# Nanobody designs against a death-on-curing family toxin

The target is a type II toxin-antitoxin system death-on-curing family toxin from Negativicutes.

Target sequence: MNYITLAMALEKHEYIIQVSGGLHGIVPDNQQHLESLLLFVQDDVYYPSFIEKLAFLTYMITKDHIFIDGNKRTAIAIGAYFMAINDYDDLIPRYMAEMENYVVWAMENRINRDDLIEKIGFIILDVEETEEFTLRIINKISDN

Starting nanobody, numbered sequentially along the chain: EVQLVESGGGLVQAGGSLRLSCVASGITISNNPMAWYRQPPGNERDWVATIRGDSTKYADSVKGRFTVSRDNAKNTLYLQMNSLEPEDTATYYCWDFDAFIWGQGTLVTVSS

The predicted pose of the binder on its target:
Amino acid sequence: MNYITLAMALEKHEYIIQVSGGLHGIVPDNQQHLESLLLFVQDDVYYPSFIEKLAFLTYMITKDHIFIDGNKRTAIAIGAYFMAINDYDDLIPRYMAEMENYVVWAMENRINRDDLIEKIGFIILDVEETEEFTLRIINKISDN
Amino acid sequence: EVQLVESGGGLVQAGGSLRLSCVASGITISNNPMAWYRQPPGNERDWVATIRGDSTKYADSVKGRFTVSRDNAKNTLYLQMNSLEPEDTATYYCWDFDAFIWGQGTLVTVSS
């Protein structure tokens, strides 16, 4: 399994800001936190599958306010690149499309990491969501 | 403004060849991981080929028939398509993994 390096993650964020706008840079002290996330995800005891590793990166980069701006977009970009370097190229369009809302809901505390693991499971296995999962997510996002 | 613009699509008979181009502007694609995807009419977008540095990889359906390459001096990604089949009919999109953008697509129609 091939992993995202700190250099790759920082470079990806810079390209995202360059293309889409926003404030450059990483929140003070969060470069060490990002580096720790990128090392910790490699531990097969805590993250035994590609699904769990991808969900961890997507969720934590979104939630932990790593960058001054563009955390949601950068989380998806890093996740897509992680898929590419691990030969999941054919599933990247589905991942990008379906994560747009999920990273917002994670940021707003409407869904948790287990929900994202399950969702990414459907994407990586390339299957439809179960009705149970869909109804659970609808209930979680409907409290407006 | 950052853009990718695909060209070279058109109508071709089965067994024929086409070369697609994707010209980048507003960014330099030198070592960027880049890919070709295609969307057959009425279907989802399918992966075709990826280039990363000097490494290339292909979907099984196009191996031996399609070749991805790039010319850094022209800031251009290419897809050489040989032995085209009706099943290759699609809109072909260029993707840049670093810039996280799609091109607008170029239509390839393969007639039998």

All structures here are modelled, so every effect on binding is a prediction, not a measurement.

## Design 1: Lys57 to Arg, Ala99 to Phe

In the starting nanobody, the initial template, CDR2 Lys57 forms salt bridges with target Asp87 and Asp89 and hydrogen-bonds to the target's Ala84 backbone. CDR3 Ala99 grazes target Tyr15 and Val19. Predicted binding for the variant is on a par with the template, which is kept.

Arg57 retains the salt bridges but loses the hydrogen bond, while Phe99 rests against target Val19. The replacements may be neutral or may offset each other.

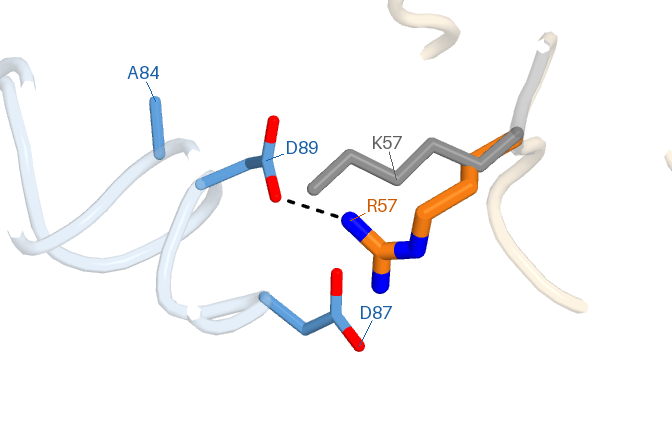
Lys57 to Arg, with the old side chain gray, the new one orange, and target Ala84, Asp87 and Asp89 blue. The close-ups each come from a single predicted structure, whose polar contacts are dashed; the text goes by what most predictions agree on, which may be fewer bonds.

## Design 2: Pro33 to Asn, Ala99 to Gly

CDR1 Pro33 lies against target Tyr81, and binder Ala99 skims target Tyr15 and Val19. Grafting these replacements onto the template leaves its modelled grip about the same, and neither is carried forward.

Asn33 adds a hydrogen bond to target Tyr81, and Gly99 makes only glancing contact. Binder Ile27, Asn32 and Asp96 newly engage target Tyr15. The added polar contacts may only repay the cost of displacing water.

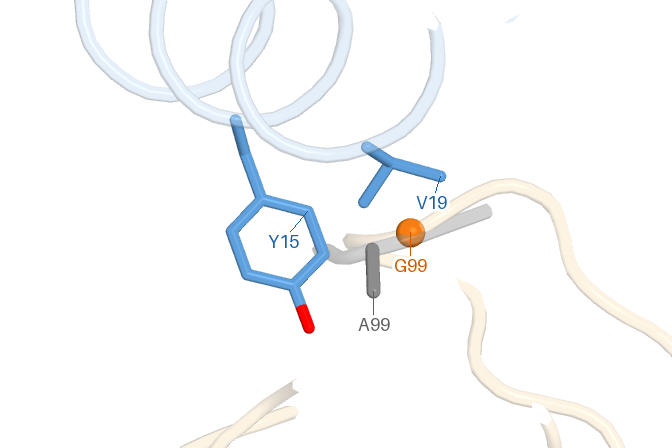
Ala99 to Gly beside target Tyr15 and Val19.

## Design 3: Arg52 to Ser, Lys57 to Arg

CDR2 Arg52 leans on target Ile85, while Lys57 pairs with target Asp87 and Asp89. Introduced together, the replacements give a severely compromised predicted affinity.

No reliable bound arrangement emerges. Since Arg57 is tolerated in design 1, Ser52 is the likelier cause, though Phe99 could have masked a cost there.

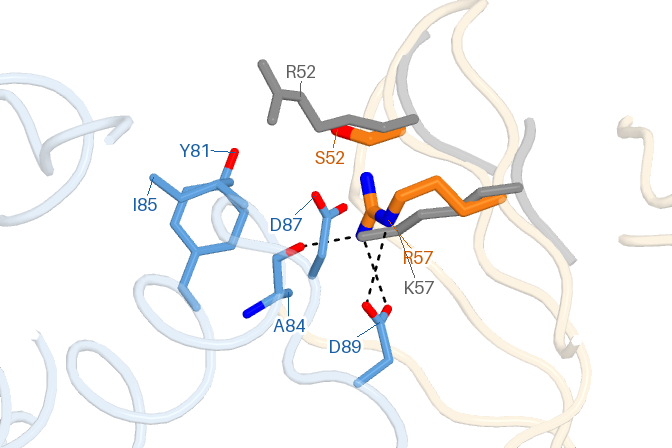
Arg52 to Ser and Lys57 to Arg near target Ile85, Asp87 and Asp89.

## Design 4: Gly26 to Ala, Thr50 to Ile

CDR1 Gly26 brushes target Gln18, and CDR2 Thr50 hydrogen-bonds to target Asp89. When binding is computed, the result is a large loss relative to the template.

The nanobody cannot be placed with confidence. Isoleucine would put a nonpolar group where a hydroxyl meets the target's carboxylate, a plausible penalty, although Ala26 may contribute.

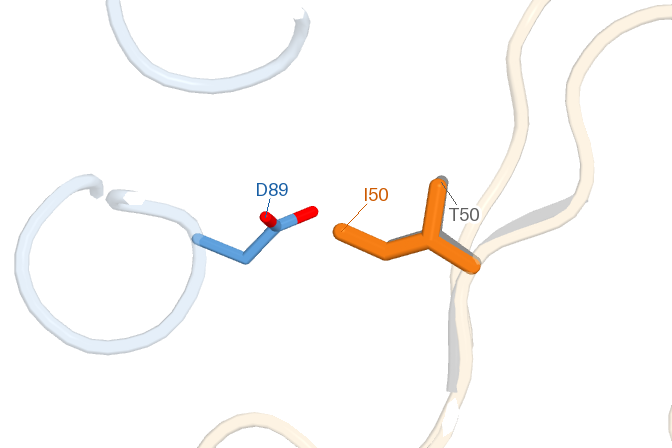
Thr50 to Ile by target Asp89, laid onto the template's pose.

## Design 5: Thr50 to Ile, Phe100 to Leu

Binder Thr50 bonds to target Asp89, and CDR3 Phe100 nestles among target Ile16, Ile76, Ala77 and Met96. Grafting this pair onto the template greatly loosens its predicted grip.

The binding geometry is again uncertain. Ile50 is the factor shared with design 4, but the smaller leucine may also underfill the hydrophobic pocket.

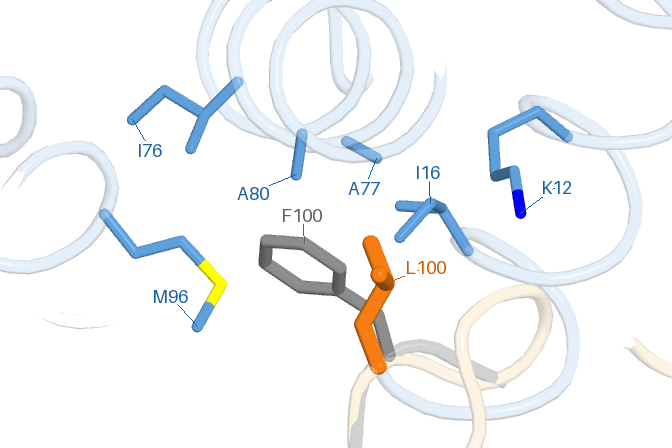
Phe100 to Leu among target Ile16, Ile76, Ala77 and Met96, laid onto the template's pose.

## Design 6: Phe97 to Leu, Ala99 to Phe

CDR3 Phe97 contacts target Tyr81, Ala84 and Ile92, and its backbone hydrogen-bonds to target Lys12. Introduced into the binder, these replacements improve predicted affinity. This design becomes the template.

Leu97 keeps the backbone bond and the contact with target Tyr81, while Phe99 spreads over target Tyr15, Gln18 and Val19. Binder Trp95 now reaches target Ile92, and binder Phe100 reaches target Ala80. Since Phe99 brings no net gain in design 1, either the smaller Leu97 helps the loop settle or Arg57 may have hidden a benefit.

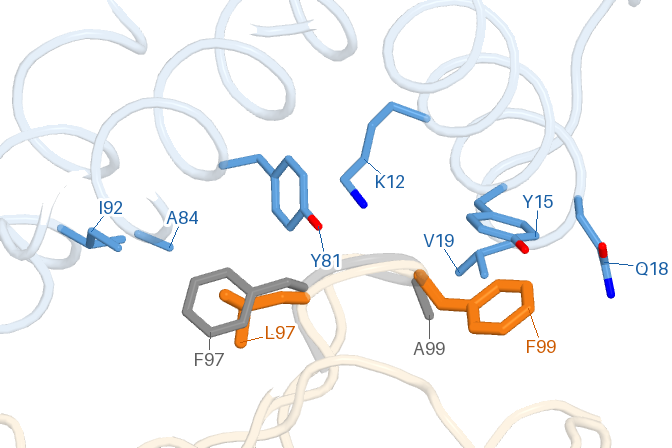
Phe97 to Leu and Ala99 to Phe with target Lys12, Tyr15, Val19 and Tyr81.

## Design 7: Thr50 to Tyr, Asp98 to Ile

Binder Thr50 bonds to target Asp89. CDR3 Asp98 forms a salt bridge with target Lys12, touches target Tyr15 and sits near the target's like-charged Glu11. Modelled binding for this variant shows a large loss against the template.

No dependable pose is found. Losing the salt bridge and crowding target Asp89 could each outweigh any relief from charge repulsion.

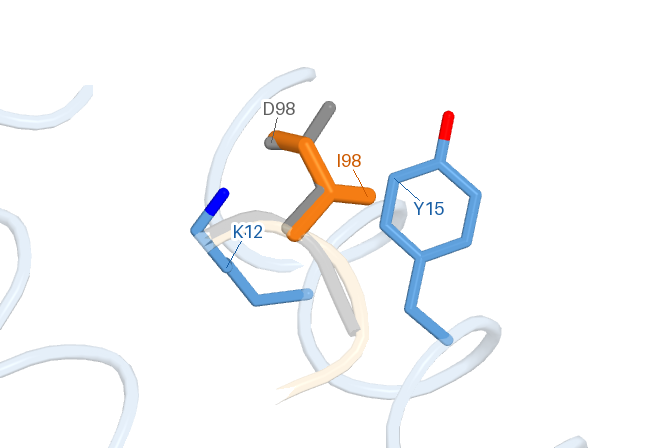
Asp98 to Ile near target Lys12 and Tyr15, laid onto the template's pose.

## Design 8: Thr50 to Arg, Phe99 to Ile

Binder Thr50 faces target Asp89, and Phe99 covers target Tyr15, Gln18 and Val19. Grafting in both replacements sharply weakens the expected grip.

The complex is too uncertain to assign contacts. Arginine complements aspartate in charge but may be too long here, and isoleucine may cover the target helix less well than a ring.

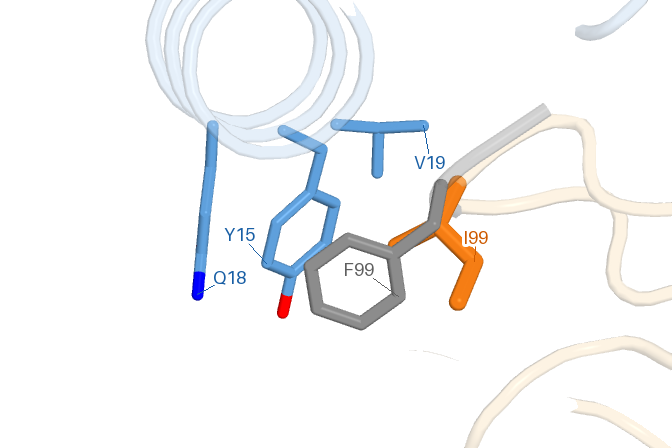
Phe99 to Ile beside target Tyr15, Gln18 and Val19.

## Design 9: Asp98 to Gln, Phe99 to Leu

These CDR3 neighbours meet the same stretch of target helix, Asp98 at Lys12 and Tyr15, and Phe99 at Tyr15, Gln18 and Val19. With both replaced, computed affinity is heavily compromised.

No trustworthy pose remains, even with binder Thr50 intact. This suggests that the charge, the aromatic ring or both help anchor the loop.

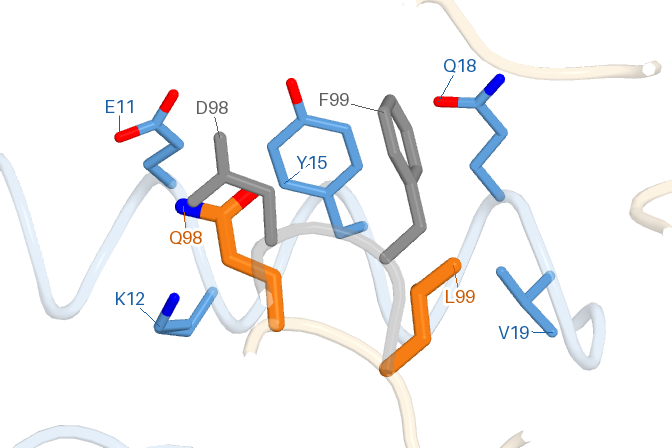
Asp98 to Gln and Phe99 to Leu with target Glu11, Lys12, Tyr15 and Val19.

## Design 10: Thr28 to Asp, Pro33 to Leu

In CDR1, Thr28 has no lasting target contact, and Pro33 sits against target Tyr81. Predicted binding shows a large gain over the template, and this design takes its place.

Leu33 spans target Tyr81 and Ala84, while Asp28 finds no steady partner. Better hydrophobic coverage is a plausible reason, though the added charge is not tested separately. Binder Arg52, Trp95 and Leu97 lose their packing against target Ile85, Ile92 and Tyr81 respectively, so those contacts appear dispensable.

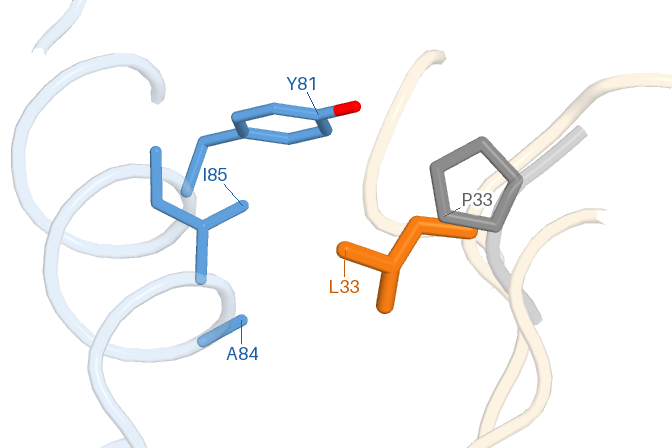
Pro33 to Leu beside target Tyr81, Ala84 and Ile85.

## Design 11: Phe99 to Met, Phe100 to Tyr

Binder Phe99 now lies on target Tyr15 and Val19, and Phe100 fills the pocket of target Ile16, Ile76, Ala77 and Met96. Grafting these replacements onto the template greatly loosens its modelled grip.

Met99 keeps target Tyr15 but loses Val19. Tyr100 retains the same pocket partners, yet its hydroxyl is probably costly to bury among them. Either change could be responsible.

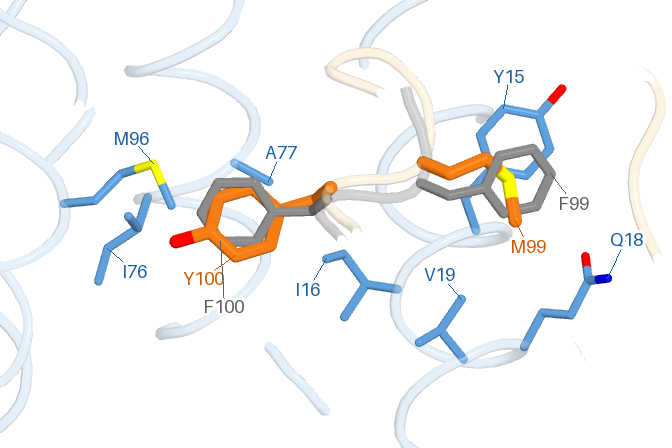
Phe99 to Met and Phe100 to Tyr with target Tyr15, Ile16, Val19, Ile76 and Met96.

## Design 12: Thr50 to Arg, Asp98 to Phe

Binder Thr50 and Asp98 make polar links to target Asp89 and Lys12 respectively. Introduced into the binder, the replacements give a far lower predicted affinity.

The nanobody has no well-defined placement. Both changes put bulky side chains where short polar ones fit, and their effects cannot be separated.

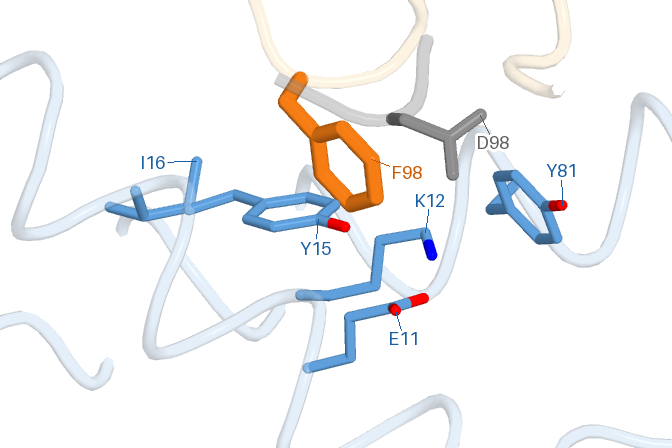
Asp98 to Phe near target Glu11, Lys12 and Tyr15, laid onto the template's pose.

## Design 13: Leu33 to Met, Lys57 to Trp

Binder Leu33 covers target Tyr81 and Ala84, while Lys57 engages the target's Asp87, Asp89 and Ala84 backbone. Computed binding for this variant falls far below the template's.

Met33 keeps the same partners, but Trp57 only grazes target Asp87. The lost salt bridges and hydrogen bond are the likelier explanation, consistent with tolerance of the positively charged Arg57 in design 1.

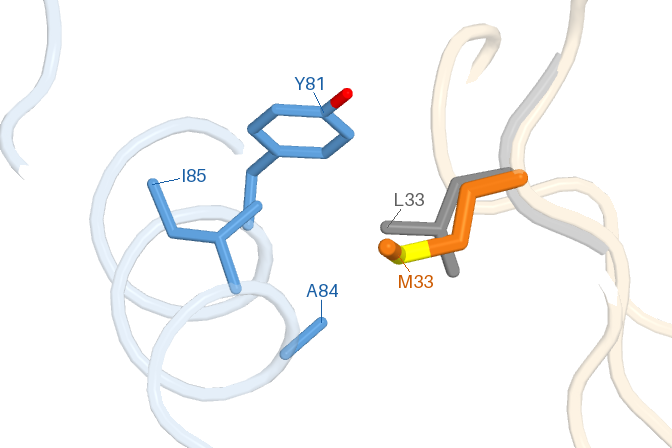
Leu33 to Met beside target Tyr81, Ala84 and Ile85.

## Design 14: Leu97 to Gly, Asp98 to Asn

Binder Leu97 now only skims the target around Lys12 and Tyr81, while Asp98 holds its salt bridge to target Lys12. Grafting this pair onto the template loosens its predicted grip.

Asn98 stays against target Tyr15 but loses the salt bridge. Binder Arg52 and Trp95 regain target Ile85 and Ile92 without making up the loss. The missing charge probably matters, and glycine may also make the loop too flexible.

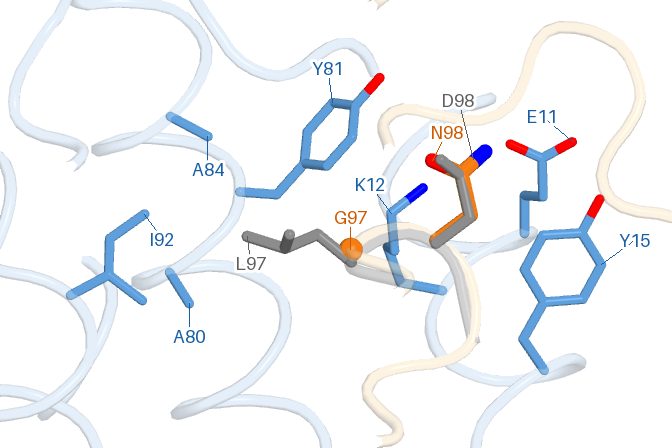
Leu97 to Gly and Asp98 to Asn with target Lys12, Tyr15 and Tyr81.

## Design 15: Leu97 to Glu, Phe100 to Trp

Binder Leu97 touches the target lightly, whereas Phe100 sits among target Ile16, Ile76, Ala77 and Met96. With these replacements, expected affinity is severely compromised.

Glu97 meets target Tyr81 and forms a salt bridge with target Lys12, but approaches the target's negative Glu11. Trp100 contacts target Ile16, Val19 and Ser20, leaving the rest of the pocket, and binder Phe99 and Ile101 lose target Tyr15 and Val19 respectively. Tryptophan seems too large for the pocket, and charge repulsion may add to the cost.

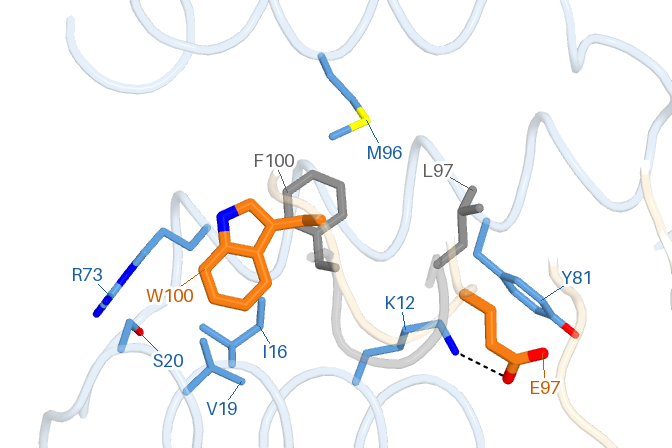
Leu97 to Glu and Phe100 to Trp with target Lys12, Ile16, Val19, Ser20 and Tyr81.

## What this target wants from a binder

Design 10 is the best overall, with a confidently modelled interface and far better predicted binding than the start. It carries Thr28 to Asp, Pro33 to Leu, Phe97 to Leu and Ala99 to Phe.

Final nanobody: EVQLVESGGGLVQAGGSLRLSCVASGIDISNNLMAWYRQPPGNERDWVATIRGDSTKYADSVKGRFTVSRDNAKNTLYLQMNSLEPEDTATYYCWDLDFFIWGQGTLVTVSS

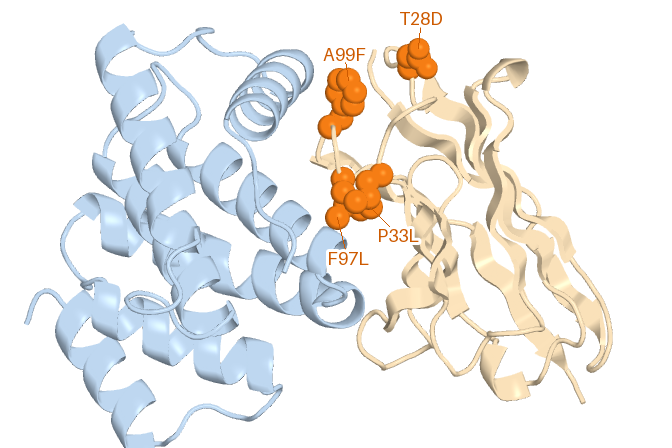
The final complex, with the target pale blue, the binder pale orange and the replaced side chains as orange spheres.

The predictions favor closely fitted hydrophobic side chains against the target's helices: binder Phe100 among target Ile16, Ile76, Ala77 and Met96, Phe99 over target Tyr15 and Val19, and Leu33 on target Tyr81 and Ala84. Leucine suffices at binder position 97. Binder Tyr37, Arg45, Trp47, Trp95 and Trp102, never varied, cover target Asp89, Asp90, Pro93 and Met96.

They also favor specific polar anchors on the binder: a small hydroxyl-bearing residue at 50 for target Asp89, a positive charge at 57 for target Asp87 and Asp89, and aspartate at 98 for target Lys12.

Because replacements come in pairs, single-position lessons remain inferences. With that caution, the predictions argue against enlarging binder Thr50, shortening Arg52, removing the charge at 57 or 98, giving up the ring at 99, or making Phe100 smaller, larger or more polar.